Nanobody design against a putative pterin-4-alpha-carbinolamine dehydratase

Target, a putative bacterial pterin-4-alpha-carbinolamine dehydratase: MTHIHPLRCASRACSEHEHDRRRGDGVKSGEQDLAAEHCHPLRGRQHAIDPPQAAALLDQLPGWQIDATGVLRKEFGFSSYTAAVLFVNVVAGLAERENHHPDLEVGYGRVIVRYSTHDVGGLSRNDFVCAAKVEALARI

Starting nanobody binder, numbered sequentially: EVQLVESGGGLVQAGGSLGLSCSASGLISDGYPMGWYRQAPGKQREFVARILAGDLAIYADTVKGRFTISRDNAKNTVYLQMNSLKPEDTAVYYCSSLEGRYKEYWGQGTLVTVSS

Structure prediction before any mutation:
């Protein structure tokens, strides 16, 4: 039995003032909000994530943190080196599909995934979208 | 050439406050991540605070709630407001700037001494 944690929809795409509405008929918001989005080309600091946005997005990404260097990261553990390297390849595939690439640190039985957006001088929504997609991949 | 110049260091009583500033020149663009590190005698340099584009601030746990980082992008200047200072905060404080993902620049440092 896998530990299923359906991503709840944090329906910011629905409005600027998205309330935390979890409707029985439209619970899409609680399931696939970030992981269902797509990365887009972003340039310029106007696309940089601000503190309220960061707090809201991190609430959707348990285990992810913004480290001292300003990158969004999480460490994933594996039972073997081969499992870790396979995960790296799966994440690389995601990075190519989204045209948004993390830095990856691969060690014995662990992978650290690090997202940032150089062209905005910090973090962008793409970083969080891709972090959510990596979470979905880690459950498979 | 990127140059970072810190100012505002000095001697302060425990419980007091002190503001540091760091002026940057030679940066290629506005909104570079900028931050503060500190090094006490005999210790490794440690992270204190960083501010990203979008004004997202990151703090070390040891200073959360007491220190505030801010910036003025027009002046390429970052500030560190230090409140409720403790003797443990005594260190040389270094400004840093992260140009791109891998090039980090450092100032010469400014000494902060917190007396009991």
């Amino acid at each position: 039995m896998t530990h299923i944690h359906p991503l709840r929809c944090a329906s910011r795409a629905c409005s600027e003032h998205e309330h935390d509405r979890r409707r029985g008929d439209g619970v899409k918001s609680g399931e696939q909000d970030l992981a269902a989005e797509h990365c887009h080309p972003l340039r310029g600091r106007q696309h940089a994530i601000d503190p309220p946005q960061a707090a809201a997005l991190l609430d959707q990404l348990p285990g992810w943190q913004i480290d001292a260097t300003g990158v969004l990261r999480k460490e994933f553990g594996f039972s073997s080196y081969t499992a870790a390297v396979l995960f790296v390849n799966v994440v690389a595939g995601l990075a190519e599909r989204e045209n948004h690439h993390p830095d990856l640190e691969v060690g014995y039985g662990r992978v650290i995934v690090r997202y940032s957006t150089h062209d905005v001088g910090g973090l962008s929504r793409n970083d969080f979208v891709c972090a959510a997609k990596v979470e979905a991949l880690a459950r498979i | 050439e990127v140059q970072l110049v810190e100012s505002g260091g000095g001697l302060v009583q425990a419980g007091g406050s002190l503001g540091l500033s760091c002026s940057a020149s030679g940066l290629i663009s506005d909104g570079y991540p900028m931050g503060w590190y500190r090094q006490a005698p005999g210790k490794q340099r440690e992270f204190v605070a960083r501010i990203l584009a979008g004004d997202l601030a990151i703090y070390a746990d040891t200073v959360k709630g007491r220190f505030t980082i801010s910036r003025d992008n027009a002046k390429n200047t970052v500030y560190l407001q230090m409140n409720s200072l403790k003797p443990e905060d005594t260190a040389v404080y270094y400004c840093s700037s992260l140009e791109g993902r891998y090039k980090e620049y450092w100032g010469q440092g400014t000494l902060v001494t917190v007396s009991s």

All structures and binding outcomes described here were computed, and none was measured.

1. With G31L+P33N, computed binding went up, and this mutant became the working design. Both edits lay in the binder's CDR1 loop. P33 had rested against target G121, whereas N33 only grazed that residue and target T69. L31 kept the glycine's faint contact with target R45 but not the one with G121. Between the edited positions, binder Y32 settled against target R45. The gain may therefore have come from a shift of the loop, though neither edit could be credited alone.

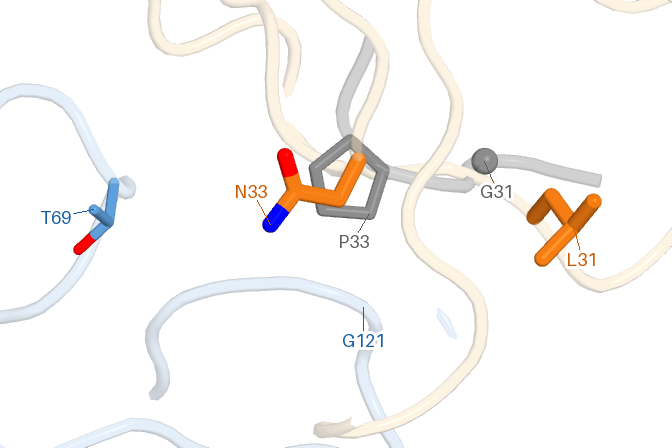
G31L+P33N near target T69 and G121, with old side chains in gray, new ones in orange and target residues in blue. Dashes in these pictures mark polar contacts in a single prediction; a bond that most other predictions lack is treated as absent in the text.

2. The N33Y mutant was expected to be a far weaker binder and was dropped. Binder N33 had been just within reach of target T69 and G121, but with tyrosine there the nanobody could not be placed reliably on the target. The large ring may have needed more room than this spot offered.

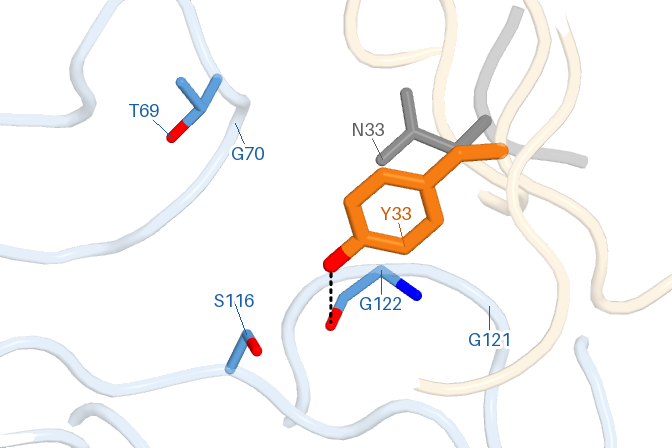
N33Y with target T69, G70, S116, G121 and G122.

3. D30E left computed binding essentially unchanged. In CDR1, D30 had only brushed target R45, while the longer glutamate formed a salt bridge with it, and binder Y32 gained contact with target G121. An ion pair can give little net return once the costs of shedding water and ordering flexible side chains are paid, which may have been the case here. The working design kept D30.

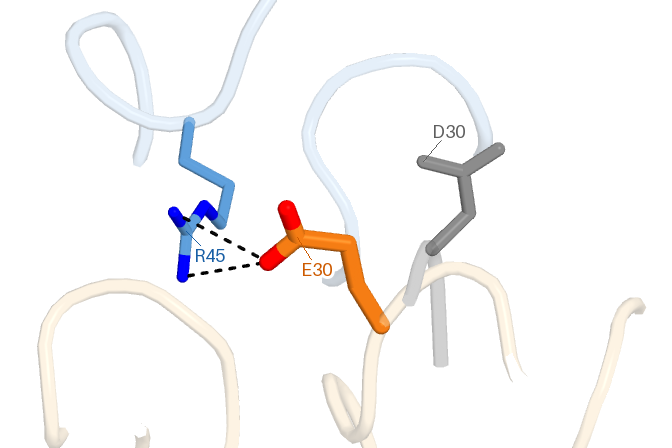
D30E beside target R45.

4. Computed binding went down with G54L. This CDR2 glycine had lain lightly along target A48, I49, D50 and P51, and leucine pressed more closely on A48 and D50. The added contact did not help, perhaps because it set a hydrophobic group against a charged aspartate, or because the loop needed the backbone freedom of glycine. Binder G54 stayed.

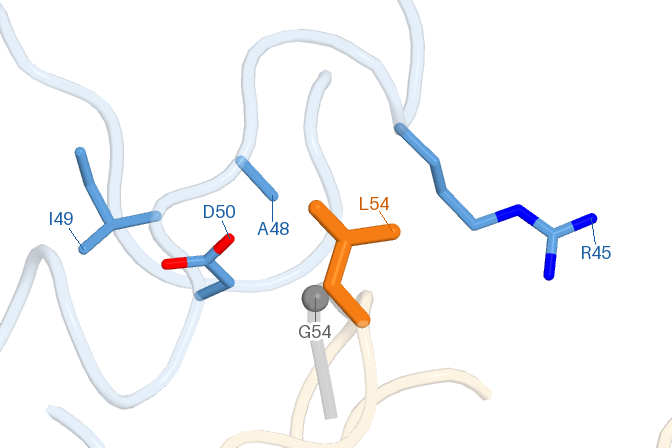
G54L alongside target R45, A48, I49 and D50.

5. Y32W+N33H+D55K was expected to be a weaker binder than the working design and was set aside. Binder Y32 had leaned on target R45, but W32 found no steady partner. H33 skimmed target T69, G121 and G122, and K55 in CDR2 remained as marginal to target P51 as the aspartate had been. Binder D30 and L31 closed in on target R45, with L31 also meeting target G44, yet this did not compensate. The lost tyrosine contact and the charge reversal were both possible causes.

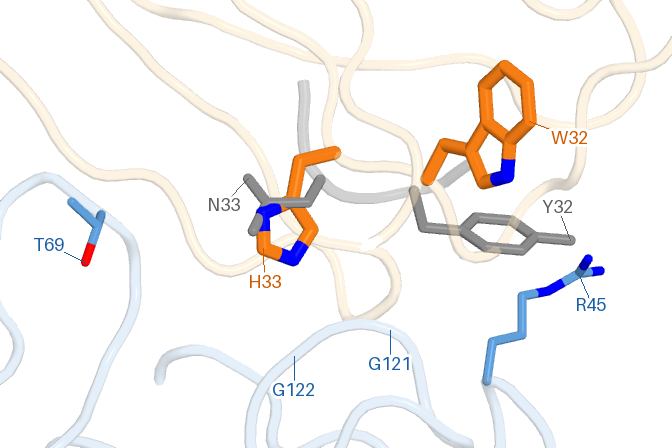
Y32W and N33H with target R45, T69, G121 and G122.

6. After A53L+D55L+L56V, computed binding fell sharply, and the edits were discarded. No dependable model of the complex emerged, so only the old CDR2 contacts offered clues. Binder A53 had sat against target G121, the two joined by a hydrogen bond between their backbones. L56 had covered target P51 and A54, with D55 at the edge of P51. A leucine at binder position 53 might have pried the backbones apart, and the shorter valine might have lost reach, but the effects were not separated.

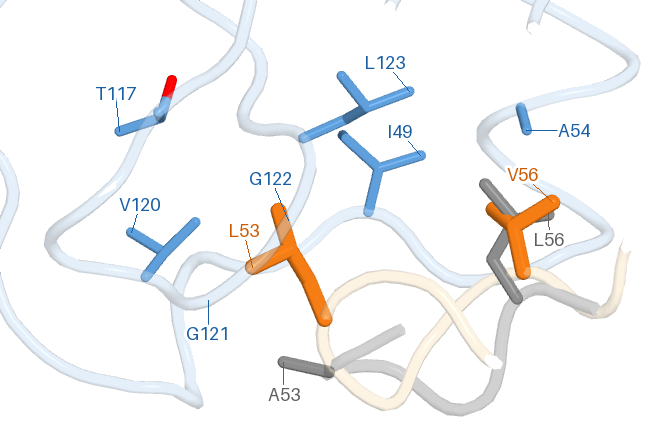
A53L and L56V, overlaid on the earlier design's pose, near target I49, A54, V120, G121, G122 and L123.

7. The G100T mutant was predicted to bind about as well as the working design. In CDR3, threonine turned a glancing contact with target H118 into a closer fit. That extra contact brought no evident benefit, and G100 was retained.

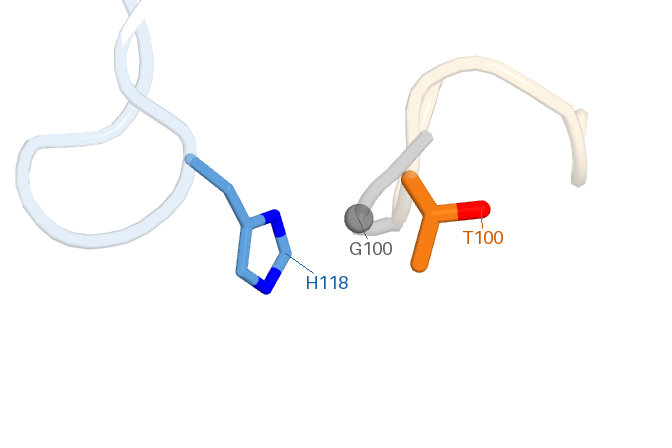
G100T next to target H118.

8. Y32W+G54Y+G100Y sent computed binding far down and was not kept. Previously, binder Y32 had lain against target R45, G54 had skirted target residues 48 to 51, and G100 had been near target H118. With three large aromatic replacements, the binding arrangement became uncertain. Crowding at binder position 54 would agree with the G54L result, although either of the other edits could have contributed.

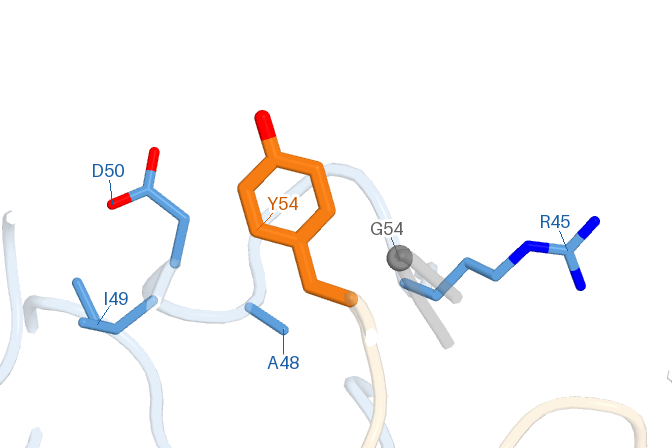
G54Y with target R45, A48, I49 and D50.

9. A much weaker binder was expected from N33S+R50T+L56F, so the working design stood. Binder R50, in CDR2, had hydrogen-bonded to the backbone of target A68 and rested on T69, a reach that threonine was unlikely to match. Phenylalanine put a rigid ring where L56 had met target P51 and A54, while serine replaced the lightly engaged N33. The mutant had no trustworthy placement from which to tell these effects apart.

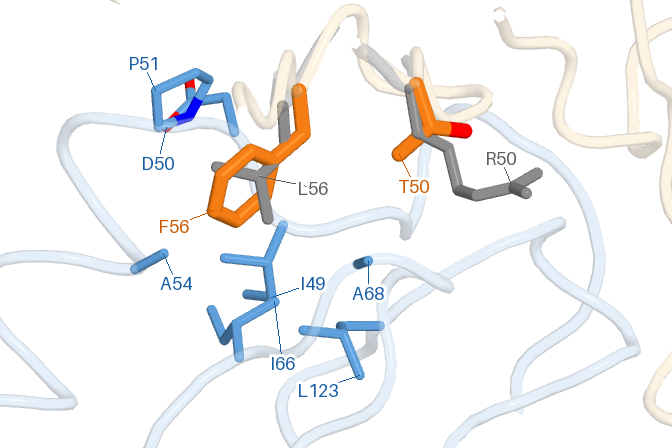
R50T and L56F among target I49, P51, A54, I66 and A68.

10. For D30S+Y32Q+R50K, computed binding dropped steeply, and none of the edits was carried forward. Its new contacts could not be established. Binder D30 and Y32 had both faced target R45, so the edits removed a negative charge and an aromatic ring from its surroundings. Lysine preserved the charge of binder R50, but its shorter side chain, lacking the guanidinium group, may have missed the backbone of target A68.

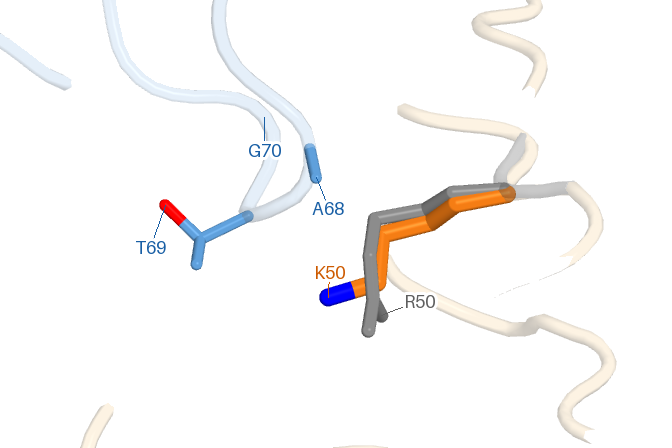
R50K, superimposed on the earlier design's pose, with target A68, T69 and G70.

11. N33P+D55G+L56I was expected to be a stronger binder and became the working design, with L31 carried along. Where binder L56 had contacted target P51 and A54, I56 also engaged I49, D50 and I66. G55 and the restored P33 made only light contact with target P51 and G121, respectively. Elsewhere, binder L31 settled onto target R45 and G121, and framework N73 met R45 as Y32 left it. Isoleucine's different branching plausibly suited the largely hydrophobic patch beneath it, but the accompanying edits may also have reshaped the loops.

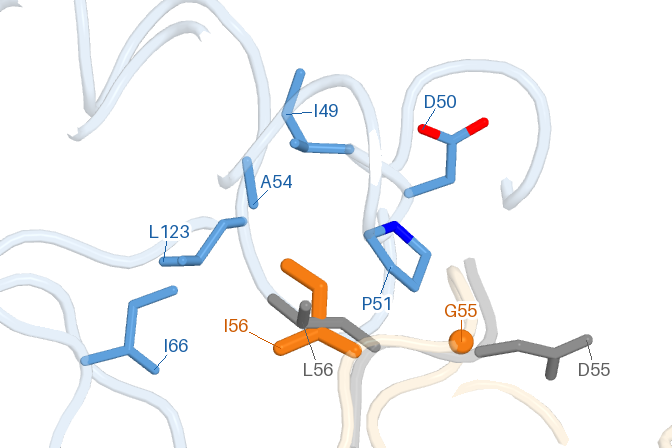
D55G and L56I with target I49, D50, P51, A54, I66 and L123.

12. G54Y+G55R+Y102F lowered computed binding greatly and was rejected. The prediction gave no clear bound arrangement. Two CDR2 glycines beside target P51 had been exchanged for bulky residues, possibly crowding or straining the turn. In CDR3, binder Y102 had hydrogen-bonded to target D103, and phenylalanine lacked the hydroxyl suited to that role. Either change could have accounted for the loss.

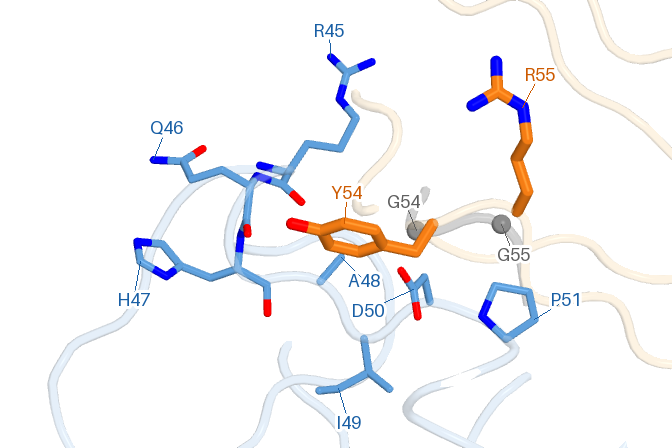
G54Y and G55R, placed on the earlier design's pose, along target R45 through P51.

13. L52W was expected to make a far weaker binder, and the leucine was kept. This CDR2 residue had nestled against target G70 and G122. Because glycines have no side chain, it lay close to the target's backbone, which probably could not make way for an indole ring. There was no reliable mutant complex to confirm this.

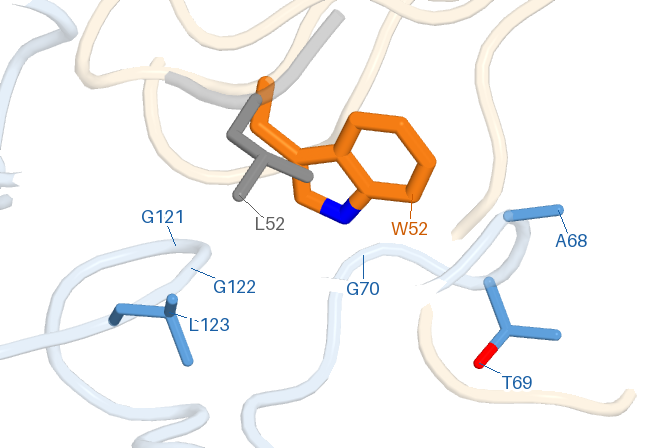
L52W near target A68, T69, G70, G121, G122 and L123.

14. With R50F, computed binding went down by a wide margin, leaving the working design as it was. The nanobody's position on the target was unresolved, but a phenyl ring could not have supplied arginine's hydrogen bond to the backbone of target A68. As a lone edit, this gave the clearest evidence that binder R50 mattered, consistent with the mutants carrying threonine or lysine there.

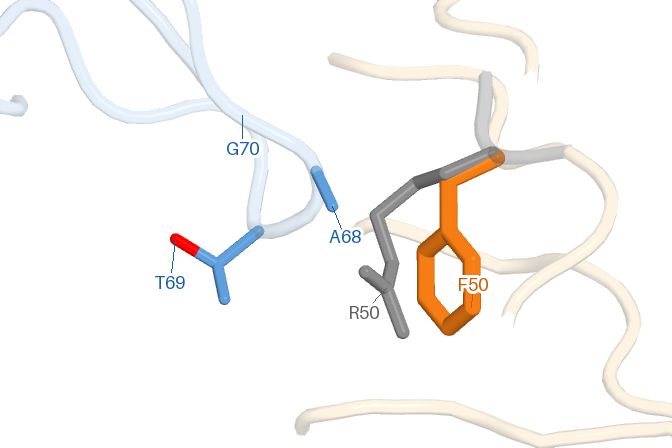
R50F, overlaid on the earlier design's pose, beside target A68, T69 and G70.

15. Y32N raised computed binding and was adopted. By this stage binder Y32 had no steady target contact, and N32 itself only brushed target H118. The clearer changes came in CDR3, where the backbone of G100 gained a hydrogen bond to target H118 and R101 gained one to the backbone of target H101. Binder L31 meanwhile lost its contact with target G121. Removing the ring may have let the neighboring loop seat better.

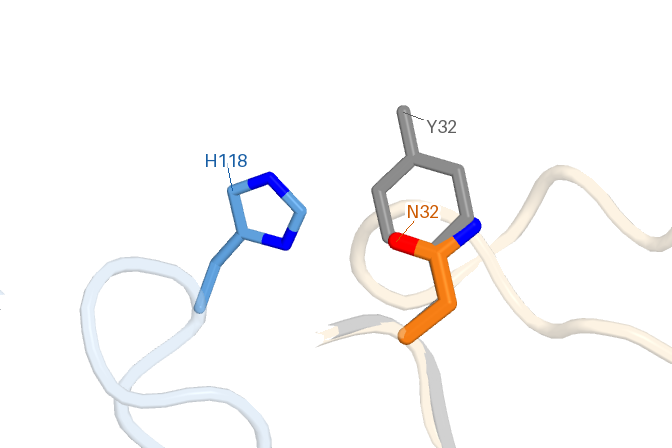
Y32N beside target H118.

The best design overall was mutant 15, which differed from the start by G31L+Y32N+D55G+L56I. It was expected to be a far stronger binder than the starting nanobody, although its interface was predicted with only moderate confidence.

Final sequence: EVQLVESGGGLVQAGGSLGLSCSASGLISDLNPMGWYRQAPGKQREFVARILAGGIAIYADTVKGRFTISRDNAKNTVYLQMNSLKPEDTAVYYCSSLEGRYKEYWGQGTLVTVSS

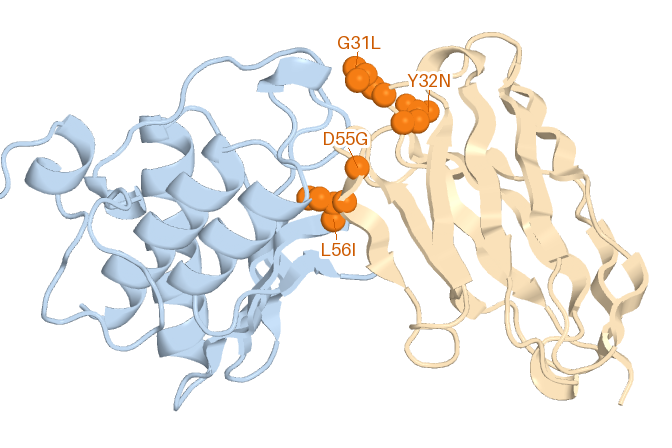
The whole final complex, with the target in pale blue, the binder in pale orange and side chains that differ from the start as orange spheres.

For this target, the predictions favored a closely fitted CDR2. That meant arginine at binder position 50 to reach the backbone of target A68, leucine at 52 against target G70 and G122, and a small alanine at 53 pairing its backbone with target G121. Glycines at 54 and 55 accompanied a branched, hydrophobic I56 on the patch around target I49, P51, A54 and I66. Binder F47 and I58 added contacts with target A68 and I66, respectively, but were never varied.

Around that core, the predictions favored mostly polar partners. Binder D30 and N73, together with the hydrophobic L31, surrounded target R45, while G100, R101 and Y102 engaged target H118, H101 and D103. In that setting, asparagine was preferred to tyrosine at binder position 32. The results argued against replacing binder R50, or adding bulk at binder positions 33, 52 and 54, and an extra local contact alone, as at 30 or 100, was not enough to raise computed binding.